# A nanobody against a Marinitoga response regulator

The target is a Marinitoga response regulator with a CheY-like receiver domain and an AraC-type DNA-binding domain.

Target sequence, possibly a single domain: MPVTVLVVDDSKFDRIILKDMLENLGYMVVGEAENGKEAVKEYFKTMPDIVLMNLMMPVMNGIEAMTFILENDPSANIIVTSSSSEKKYVTEAIKNGAKDFLVIPIKEKKLIEAIENILSAK

Starting nanobody, numbered sequentially along the chain: QVQLVESGGGVVQPGRSLRLSCAASGSTDDIMFMGWYRQAPGKQRELVASIGIYGSYKNYADSVKGRFTISRDNSKNTMYLQMNSLKPEDTAVYYCYAYGFVYLGGGTVTIKKYWGQGTQVTVSS

Backbone model:
């Protein structure tokens, strides 16, 4: 069975690009969300193997969504994405339990490495 | 606002069964999770089981896996905990809980946890 992915980003354009990249790599995108509220709903609806979670989103940001998901499913594998690699955002994501952090635009090689590292550690 | 009311607690002998119910009222469309915690005398409150509203998600504490089953009746906004093969160690006050979205001004949303009043379960010879 293919690795399942939930894509969370408030930019529809970025979600389209990332979904296409994931599907070309053989991953299955099982859901999309445009904010943290919808991400929480989609996570527990689809129970994906991997979540790609943008940090800065309206309605509910990625840190709040990730914190709630991990509080209720500690096995969640969340990779945080951001257009900013500033240390405070990376540090906060890791402190809140992110498995990895990727800078947008996401490079195909970096995405594969992040997912493979998470799945091999199981 | 969400109100939670538990029922079904009682005194039973080891090996017997009980079924707890939790009825939700108020802003129930905003609930995303429901579940049960329990607290034995002198111990910290611990998670027993939880159920997600949006899919098939269920979670159980290791100590109750295989013996307890959580379920939900969406048409009545009622959650159930079927407790089989009860042991003296299961003696506790059982609390229903829920997580729900709370809408803040300006389009912002956060999550709030709600608690019931608790129902006593006592397992003794």
């Amino acid at each position: 069975m293919p690795v399942t992915v939930l894509v969370v980003d408030d930019s529809k354009f970025d979600r389209i690009i990332l979904k296409d990249m994931l599907e070309n790599l053989g991953y299955m995108v099982v859901g999309e969300a445009e904010n943290g509220k919808e991400a929480v709903k989609e996570y527990f609806k689809t129970m994906p193997d991997i979540v790609l979670m943008n940090l800065m989103m309206p309605v509910m940001n990625g840190i709040e969504a990730m914190t709630f998901i991990l509080e209720n499913d500690p096995s969640a594998n969340i990779i945080v994405t951001s257009s900013s690699s500033e240390k405070k955002y990376v540090t906060e994501a890791i402190k809140n339990g992110a498995k990895d952090f990727l800078v947008i635009p996401i490079k195909e090689k970096k995405l594969i490495e992040a997912i493979e590292n998470i799945l091999s550690a199981k | 606002q969400v109100q939670l009311v538990e029922s079904g607690g009682g005194v039973v002998q080891p090996g017997r069964s009980l079924r707890l119910s939790c009825a939700a009222s108020g802003s129930t469309d905003d609930i995303m999770f429901m579940g049960w915690y329990r607290q034995a005398p002198g111990k910290q409150r611990e998670l027993v089981a939880s159920i997600g509203i949006y899919g098939s998600y269920k979670n159980y504490a290791d100590s109750v896996k295989g013996r307890f089953t959580i379920s939900r009746d969406n048409s009545k906004n009622t959650m159930y905990l079927q407790m089989n093969s009860l042991k003296p160690e299961d003696t506790a006050v059982y609390y229903c809980y829920a997580y729900g979205f709370v809408y803040l001004g300006g389009g912002t949303v956060t999550i709030k946890k709600y608690w019931g009043q608790g129902t006593q379960v006592t397992v003794s010879s």

Every structure and binding outcome here is a computed prediction, with nothing measured in the lab.

## CDR3 and CDR1

The first mutant combines p.Gly107Ile and p.Thr110Phe, which are predicted to be severely detrimental to binding. In the parent, these CDR3 residues only graze the target's Val59 and Met60, respectively. The mutant has no reliable pose. The loop may lack room for the added bulk, though either replacement could be responsible.

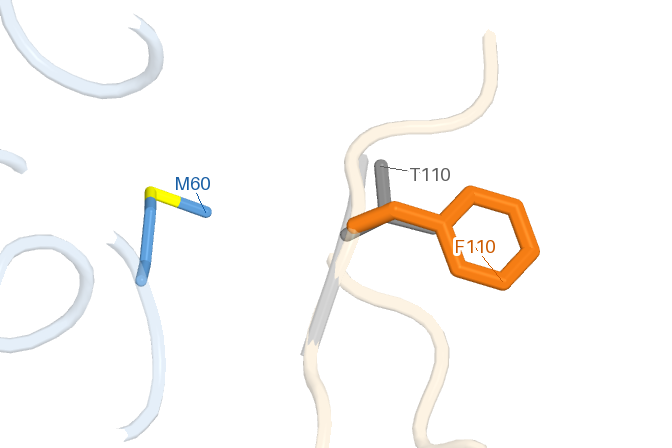
Position 110 with p.Thr110Phe beside the target's Met60, showing the old side chain in gray, the new in orange and the target in blue. Throughout, dashed lines are the polar contacts of just the one model drawn; the description keeps to bonds found in a majority of the models.

Carrying p.Phe33Trp and p.Phe101Tyr, the binder is greatly impaired in predicted binding. The parent's Phe33, in CDR1, rests on the target's Phe44, Phe68 and Asn72, while Phe101, in CDR3, meets the target's Lys37, Lys41 and Met60. Again no trustworthy pose emerges. A larger ring or an extra hydroxyl may fit poorly in these packed sites.

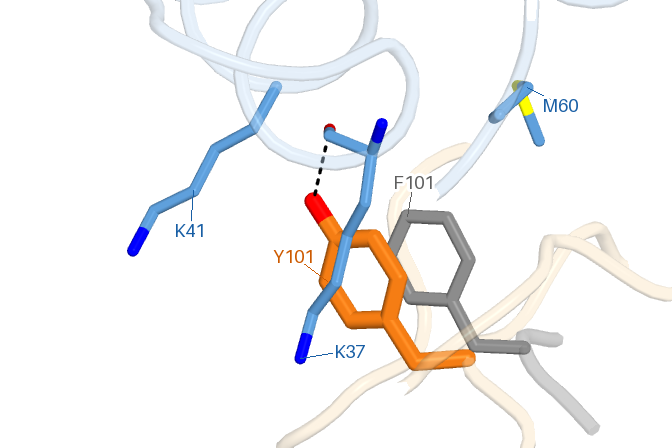
The p.Phe101Tyr replacement with the target's Lys37, Lys41 and Met60.

## CDR2 and the target's Phe44

Here p.Gly52Ala raises predicted binding sharply. Glycine makes no lasting contact, whereas alanine's methyl group sits against the target's Phe44. It probably fills a small hydrophobic gap, and may also stiffen CDR2. This mutant becomes the parent.

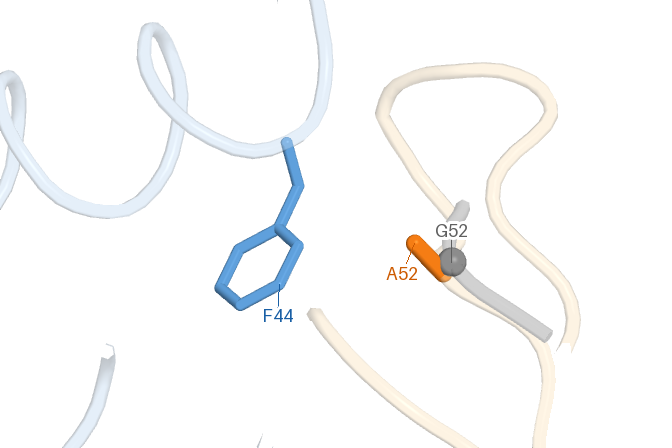
The p.Gly52Ala replacement beside the target's Phe44.

For predicted binding, p.Ala52Gly with p.Tyr57Phe is strongly detrimental. Position 52 loses its hold on the target's Phe44. The binder's Phe57 still lies against the target's Phe44, Met47 and Asp73, but lacks tyrosine's hydrogen bond to the Asn72 backbone. The binder's Ser56 gains one to the backbone of the target's Lys45. Undoing the alanine could explain the drop by itself, so the hydroxyl's value is unclear.

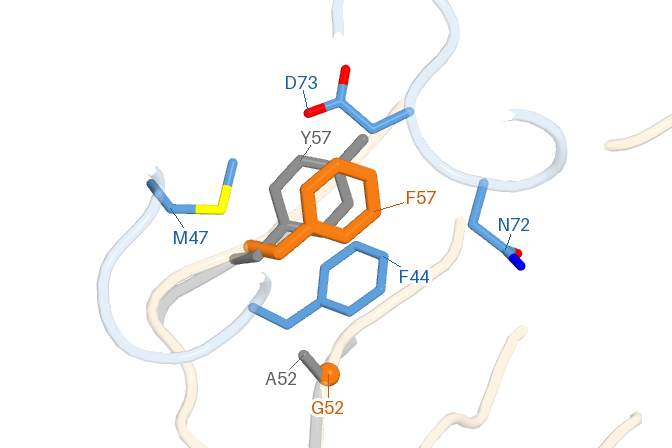
The p.Tyr57Phe and p.Ala52Gly replacements with the target's Phe44, Met47, Asn72 and Asp73.

## CDR3 and the target's Phe68

With p.Tyr99Asp and p.Thr108Arg, the binder improves on its parent in modelled binding. Position 99 stays against the target's Phe68 but gives up a hydrogen bond to Glu71. Arginine at 108, like threonine, only brushes the target's Val59. These contacts do not explain the gain, and neither replacement can claim it alone. Both are carried forward.

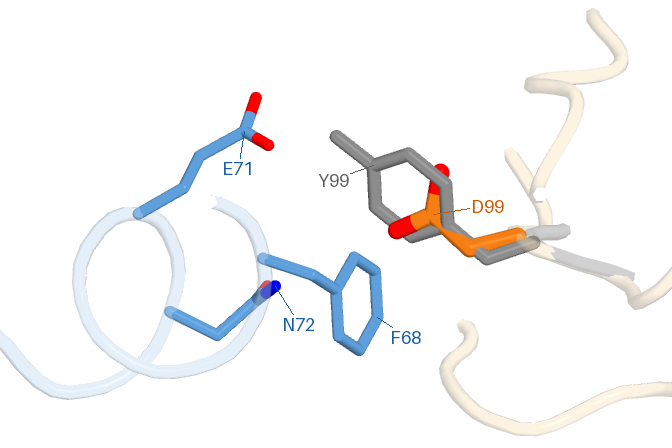
The p.Tyr99Asp replacement with the target's Phe68, Glu71 and Asn72.

Together, p.Asp99Asn and p.Ile111Leu lower predicted binding steeply. Both CDR3 positions still touch the target's Phe68, and 111 keeps Met60. The binder's Phe101 loses the target's Lys41, although new contacts appear, including a salt bridge from Arg108 to the target's Glu64. The charge at 99 or the branching at 111 may matter, but the contacts give no clear cause.

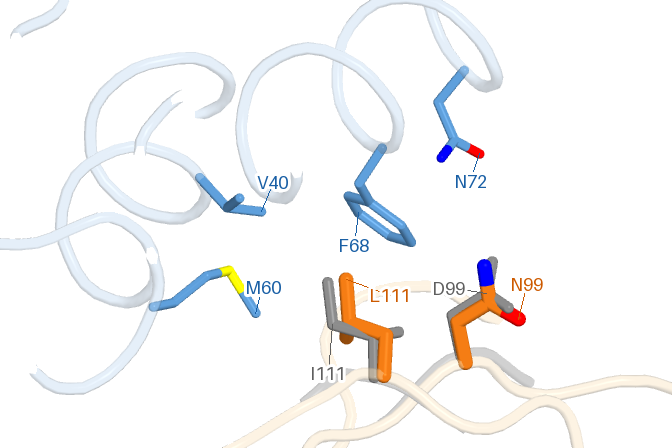
The p.Ile111Leu and p.Asp99Asn replacements with the target's Val40, Met60, Phe68 and Asn72.

## Around the target's Lys45 and Asn72

The pair p.Gly55Val and p.Tyr97Phe is predicted to be neutral for binding. In CDR2, Val55 settles onto the target's Phe44 and Lys45, which glycine hardly reached. In CDR3, position 97 loses a faint contact with the target's Asn72, and Lys113 gains a salt bridge to the target's Glu71. However, the binder's Ala52 leaves Phe44, and its Tyr57 packs less widely. Gains and losses may cancel, and the parent stays.

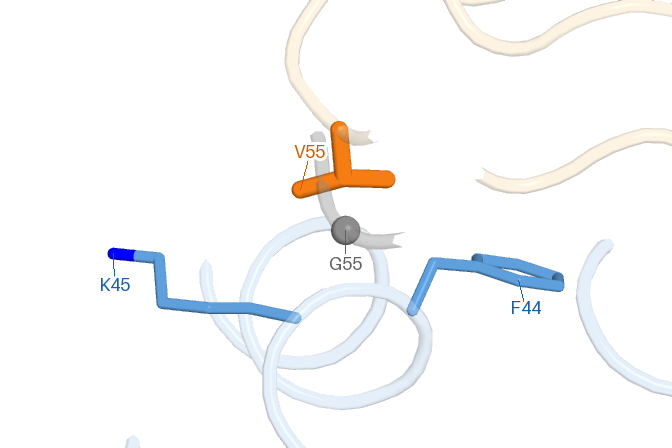
The p.Gly55Val replacement with the target's Phe44 and Lys45.

Carrying p.Tyr54Pro and p.Asn59Leu in CDR2, the binder is about unchanged in computed binding. In this parent, Tyr54 only skims the target's Lys41, Phe44 and Lys45, and proline skims the first two. Position 59 remains at the fringe of the target's Asn72. Such light contacts probably leave little to lose. Neither replacement is kept.

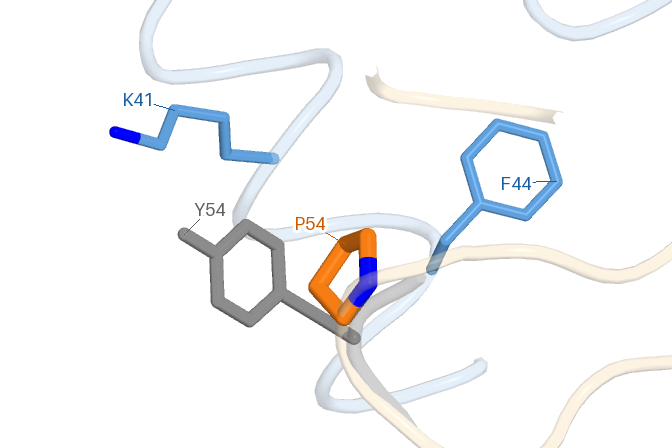
The p.Tyr54Pro replacement with the target's Lys41 and Phe44.

## The hydrophobic patch under CDR3 and CDR1

Here p.Asp99Thr and p.Phe101Lys lower predicted binding drastically, leaving no dependable pose. The parent's Asp99 touches the target's Phe68, and its Phe101 nestles among the target's Lys37, Val40, Lys41 and Met60. A lysine there would trade a hydrophobic ring for a positive charge near two others. That is a plausible cause, though the threonine may contribute.

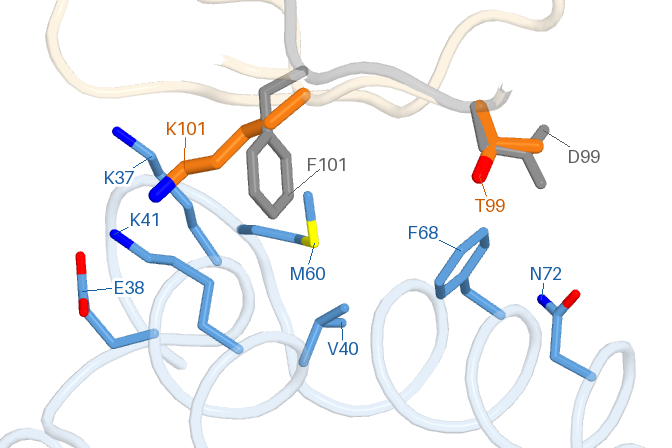
The p.Phe101Lys and p.Asp99Thr replacements, overlaid on the parent's pose, with the target's Lys37, Glu38, Val40, Lys41, Met60, Phe68 and Asn72.

For binding to the target, p.Met32Val with p.Phe33Ile is predicted to be beneficial. Position 32 shifts from the target's Val40 and Lys41 to Phe68. Isoleucine at 33 keeps phenylalanine's partners, the target's Phe44, Phe68 and Asn72. Compact, branched side chains may seat CDR1 better on this aromatic surface, although the credit belongs to the pair. This mutant is the new parent.

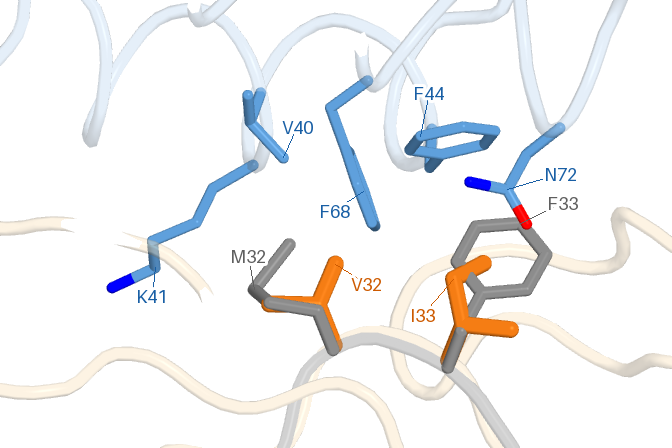
The p.Phe33Ile and p.Met32Val replacements with the target's Val40, Lys41, Phe44, Phe68 and Asn72.

## The aromatic side chains along the rim

Bearing p.Tyr57Trp and p.Lys58Thr, the binder roughly matches its parent in predicted binding. Tryptophan covers the target's Phe44, Met47 and Asn72, dropping Asp73 and the backbone hydrogen bond. Position 58 has no stable contact either way. One broad ring seems able to stand in for another, and the parent is retained.

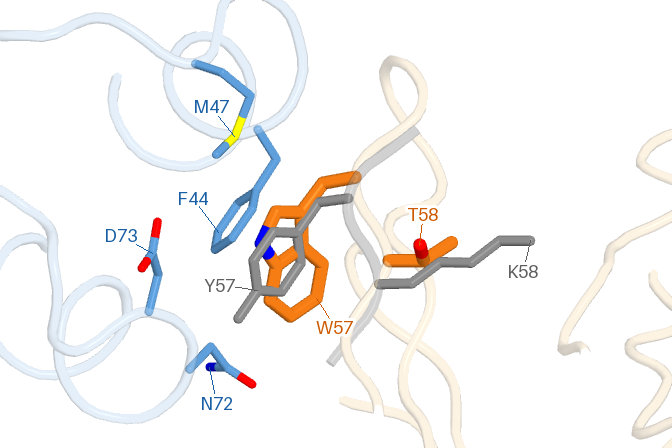
The p.Tyr57Trp and p.Lys58Thr replacements with the target's Phe44, Met47, Asn72 and Asp73.

On its own, p.Tyr54Asp lowers predicted binding. In the current parent, Tyr54 lies along the target's Lys41 and Lys45. Aspartate barely reaches the target's Phe44 and Lys45 and forms no salt bridge, while the binder's Tyr57 slips off the target's Asp73. Since proline was tolerated in an earlier pair, the cost may come from an unpaired charge as much as from the missing ring.

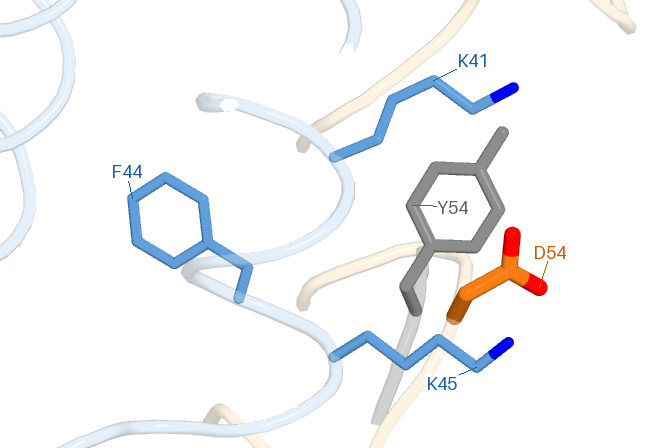
The p.Tyr54Asp replacement with the target's Lys41, Phe44 and Lys45.

Taken alone, p.Tyr57Trp is neutral for modelled binding. Tryptophan spans the target's Phe44, Met47, Asn72 and Asp73 without tyrosine's hydrogen bond to the Asn72 backbone. That bond therefore looks dispensable when a larger ring covers the site. The parent keeps its tyrosine.

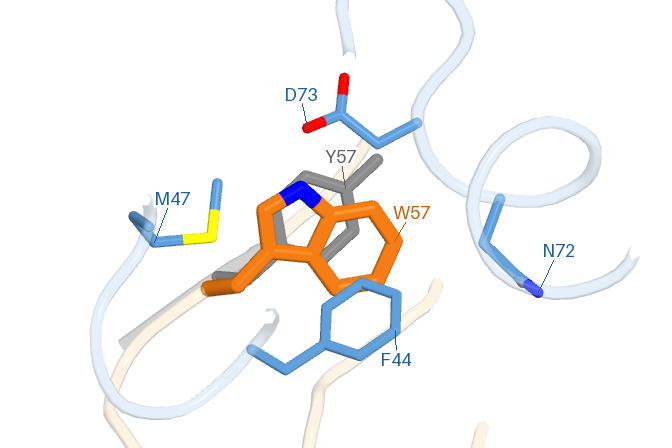
The p.Tyr57Trp replacement with the target's Phe44, Met47, Asn72 and Asp73.

With p.Tyr54Trp and p.Tyr103Trp, the binder is essentially unchanged in predicted binding. Trp54 adds the target's Phe44 to Lys41 and Lys45, and Trp103, in CDR3, adds the target's Val59 to Lys37. The binder's Asp30 gains salt bridges to Lys37 and Lys41. Meanwhile, its Ile33, Phe101 and Thr110 lose contacts with the target's Phe68, Lys41 and Glu64, respectively. The rim seems to gain at the center's expense, and the pair is not adopted.

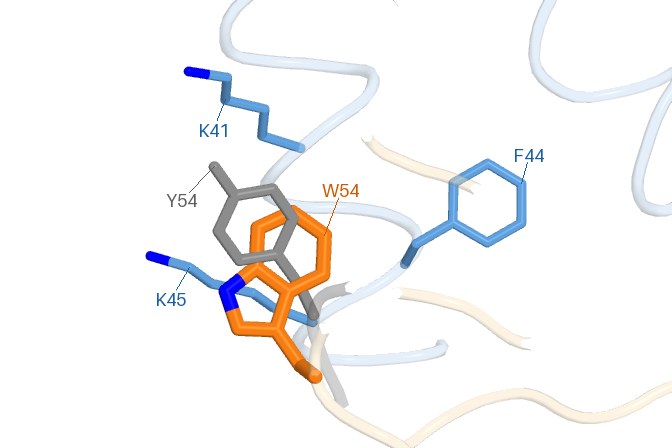
The p.Tyr54Trp replacement with the target's Lys41, Phe44 and Lys45.

## Contacts from the target's Phe44 to Met60

Here p.Ile33Val and p.Gly107His lower computed binding substantially. Valine keeps isoleucine's partners, the target's Phe44, Phe68 and Asn72, and histidine, like glycine, only grazes the target's Val59. The binder's Asp99 and Tyr103 even gain hydrogen bonds, so the contacts do not account for the loss. Valine may fill its site less well, or CDR3 may need glycine's flexibility, since both mutants that replace Gly107 fare badly.

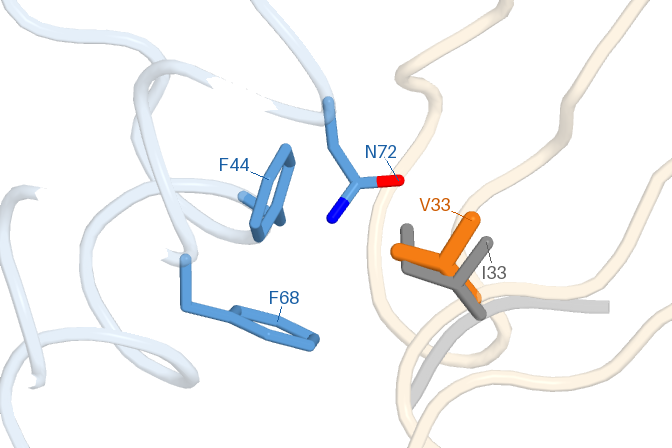
The p.Ile33Val replacement with the target's Phe44, Phe68 and Asn72.

The combination of p.Ala52Trp and p.Ile111Phe is predicted to be highly detrimental to binding. Both larger side chains keep their old partners and also reach the target's Val40. The binder's Lys113 forms a salt bridge with the target's Glu71, but its Asp99 moves close to that same negative charge. Crowding and repulsion may outweigh the extra contact, and neither replacement is isolated.

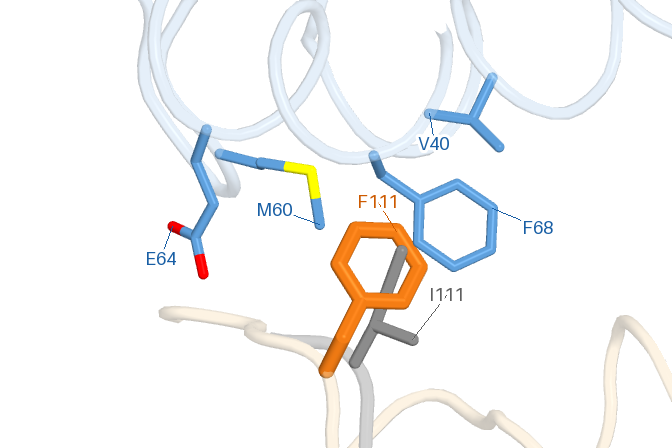
The p.Ile111Phe replacement with the target's Val40, Met60, Glu64 and Phe68.

## The whole interface

The best design carries p.Met32Val, p.Phe33Ile, p.Gly52Ala, p.Tyr99Asp and p.Thr108Arg. It is predicted to bind far better than the starting nanobody, with a confidently modelled interface.

Its sequence: QVQLVESGGGVVQPGRSLRLSCAASGSTDDIVIMGWYRQAPGKQRELVASIAIYGSYKNYADSVKGRFTISRDNSKNTMYLQMNSLKPEDTAVYYCYADGFVYLGGGRVTIKKYWGQGTQVTVSS

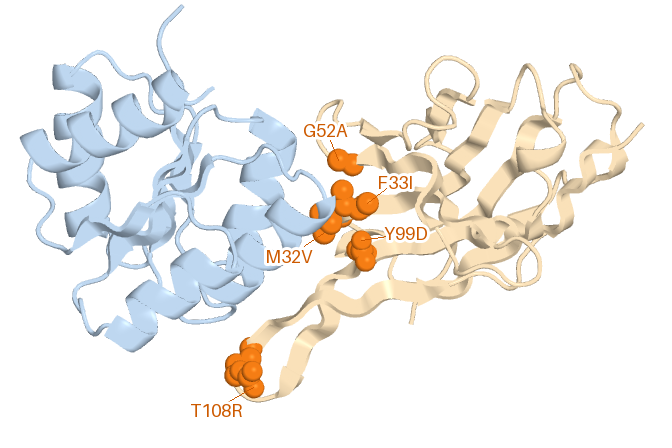
The final complex, with the target in pale blue, the binder in pale orange and side chains that differ from the start as orange spheres.

The predictions favor modest hydrophobic side chains over the target's helical Phe44 and Phe68: the binder's Val32, Ile33, Ile111 and especially Ala52, the only gain traced to a single replacement. They also favor keeping Phe101 among the target's Lys37, Val40, Lys41 and Met60, and the pair Asp99 and Arg108. In the favored pose, the binder's Val109 makes a backbone hydrogen bond with the target's Val59, and its Thr110 bonds to the target's Glu64.

The rim is more forgiving, with tyrosine or tryptophan serving at binder positions 54, 57 and 103. The predictions argue against aspartate at 54 and glycine at 52. On the evidence of paired replacements, they also discourage large rings at 33, 52, 110 and 111, polar groups at 101 and the loss of Gly107. Even small changes at 33, 99 and 111 call for care, as this target appears to reward close fit more than extra contact.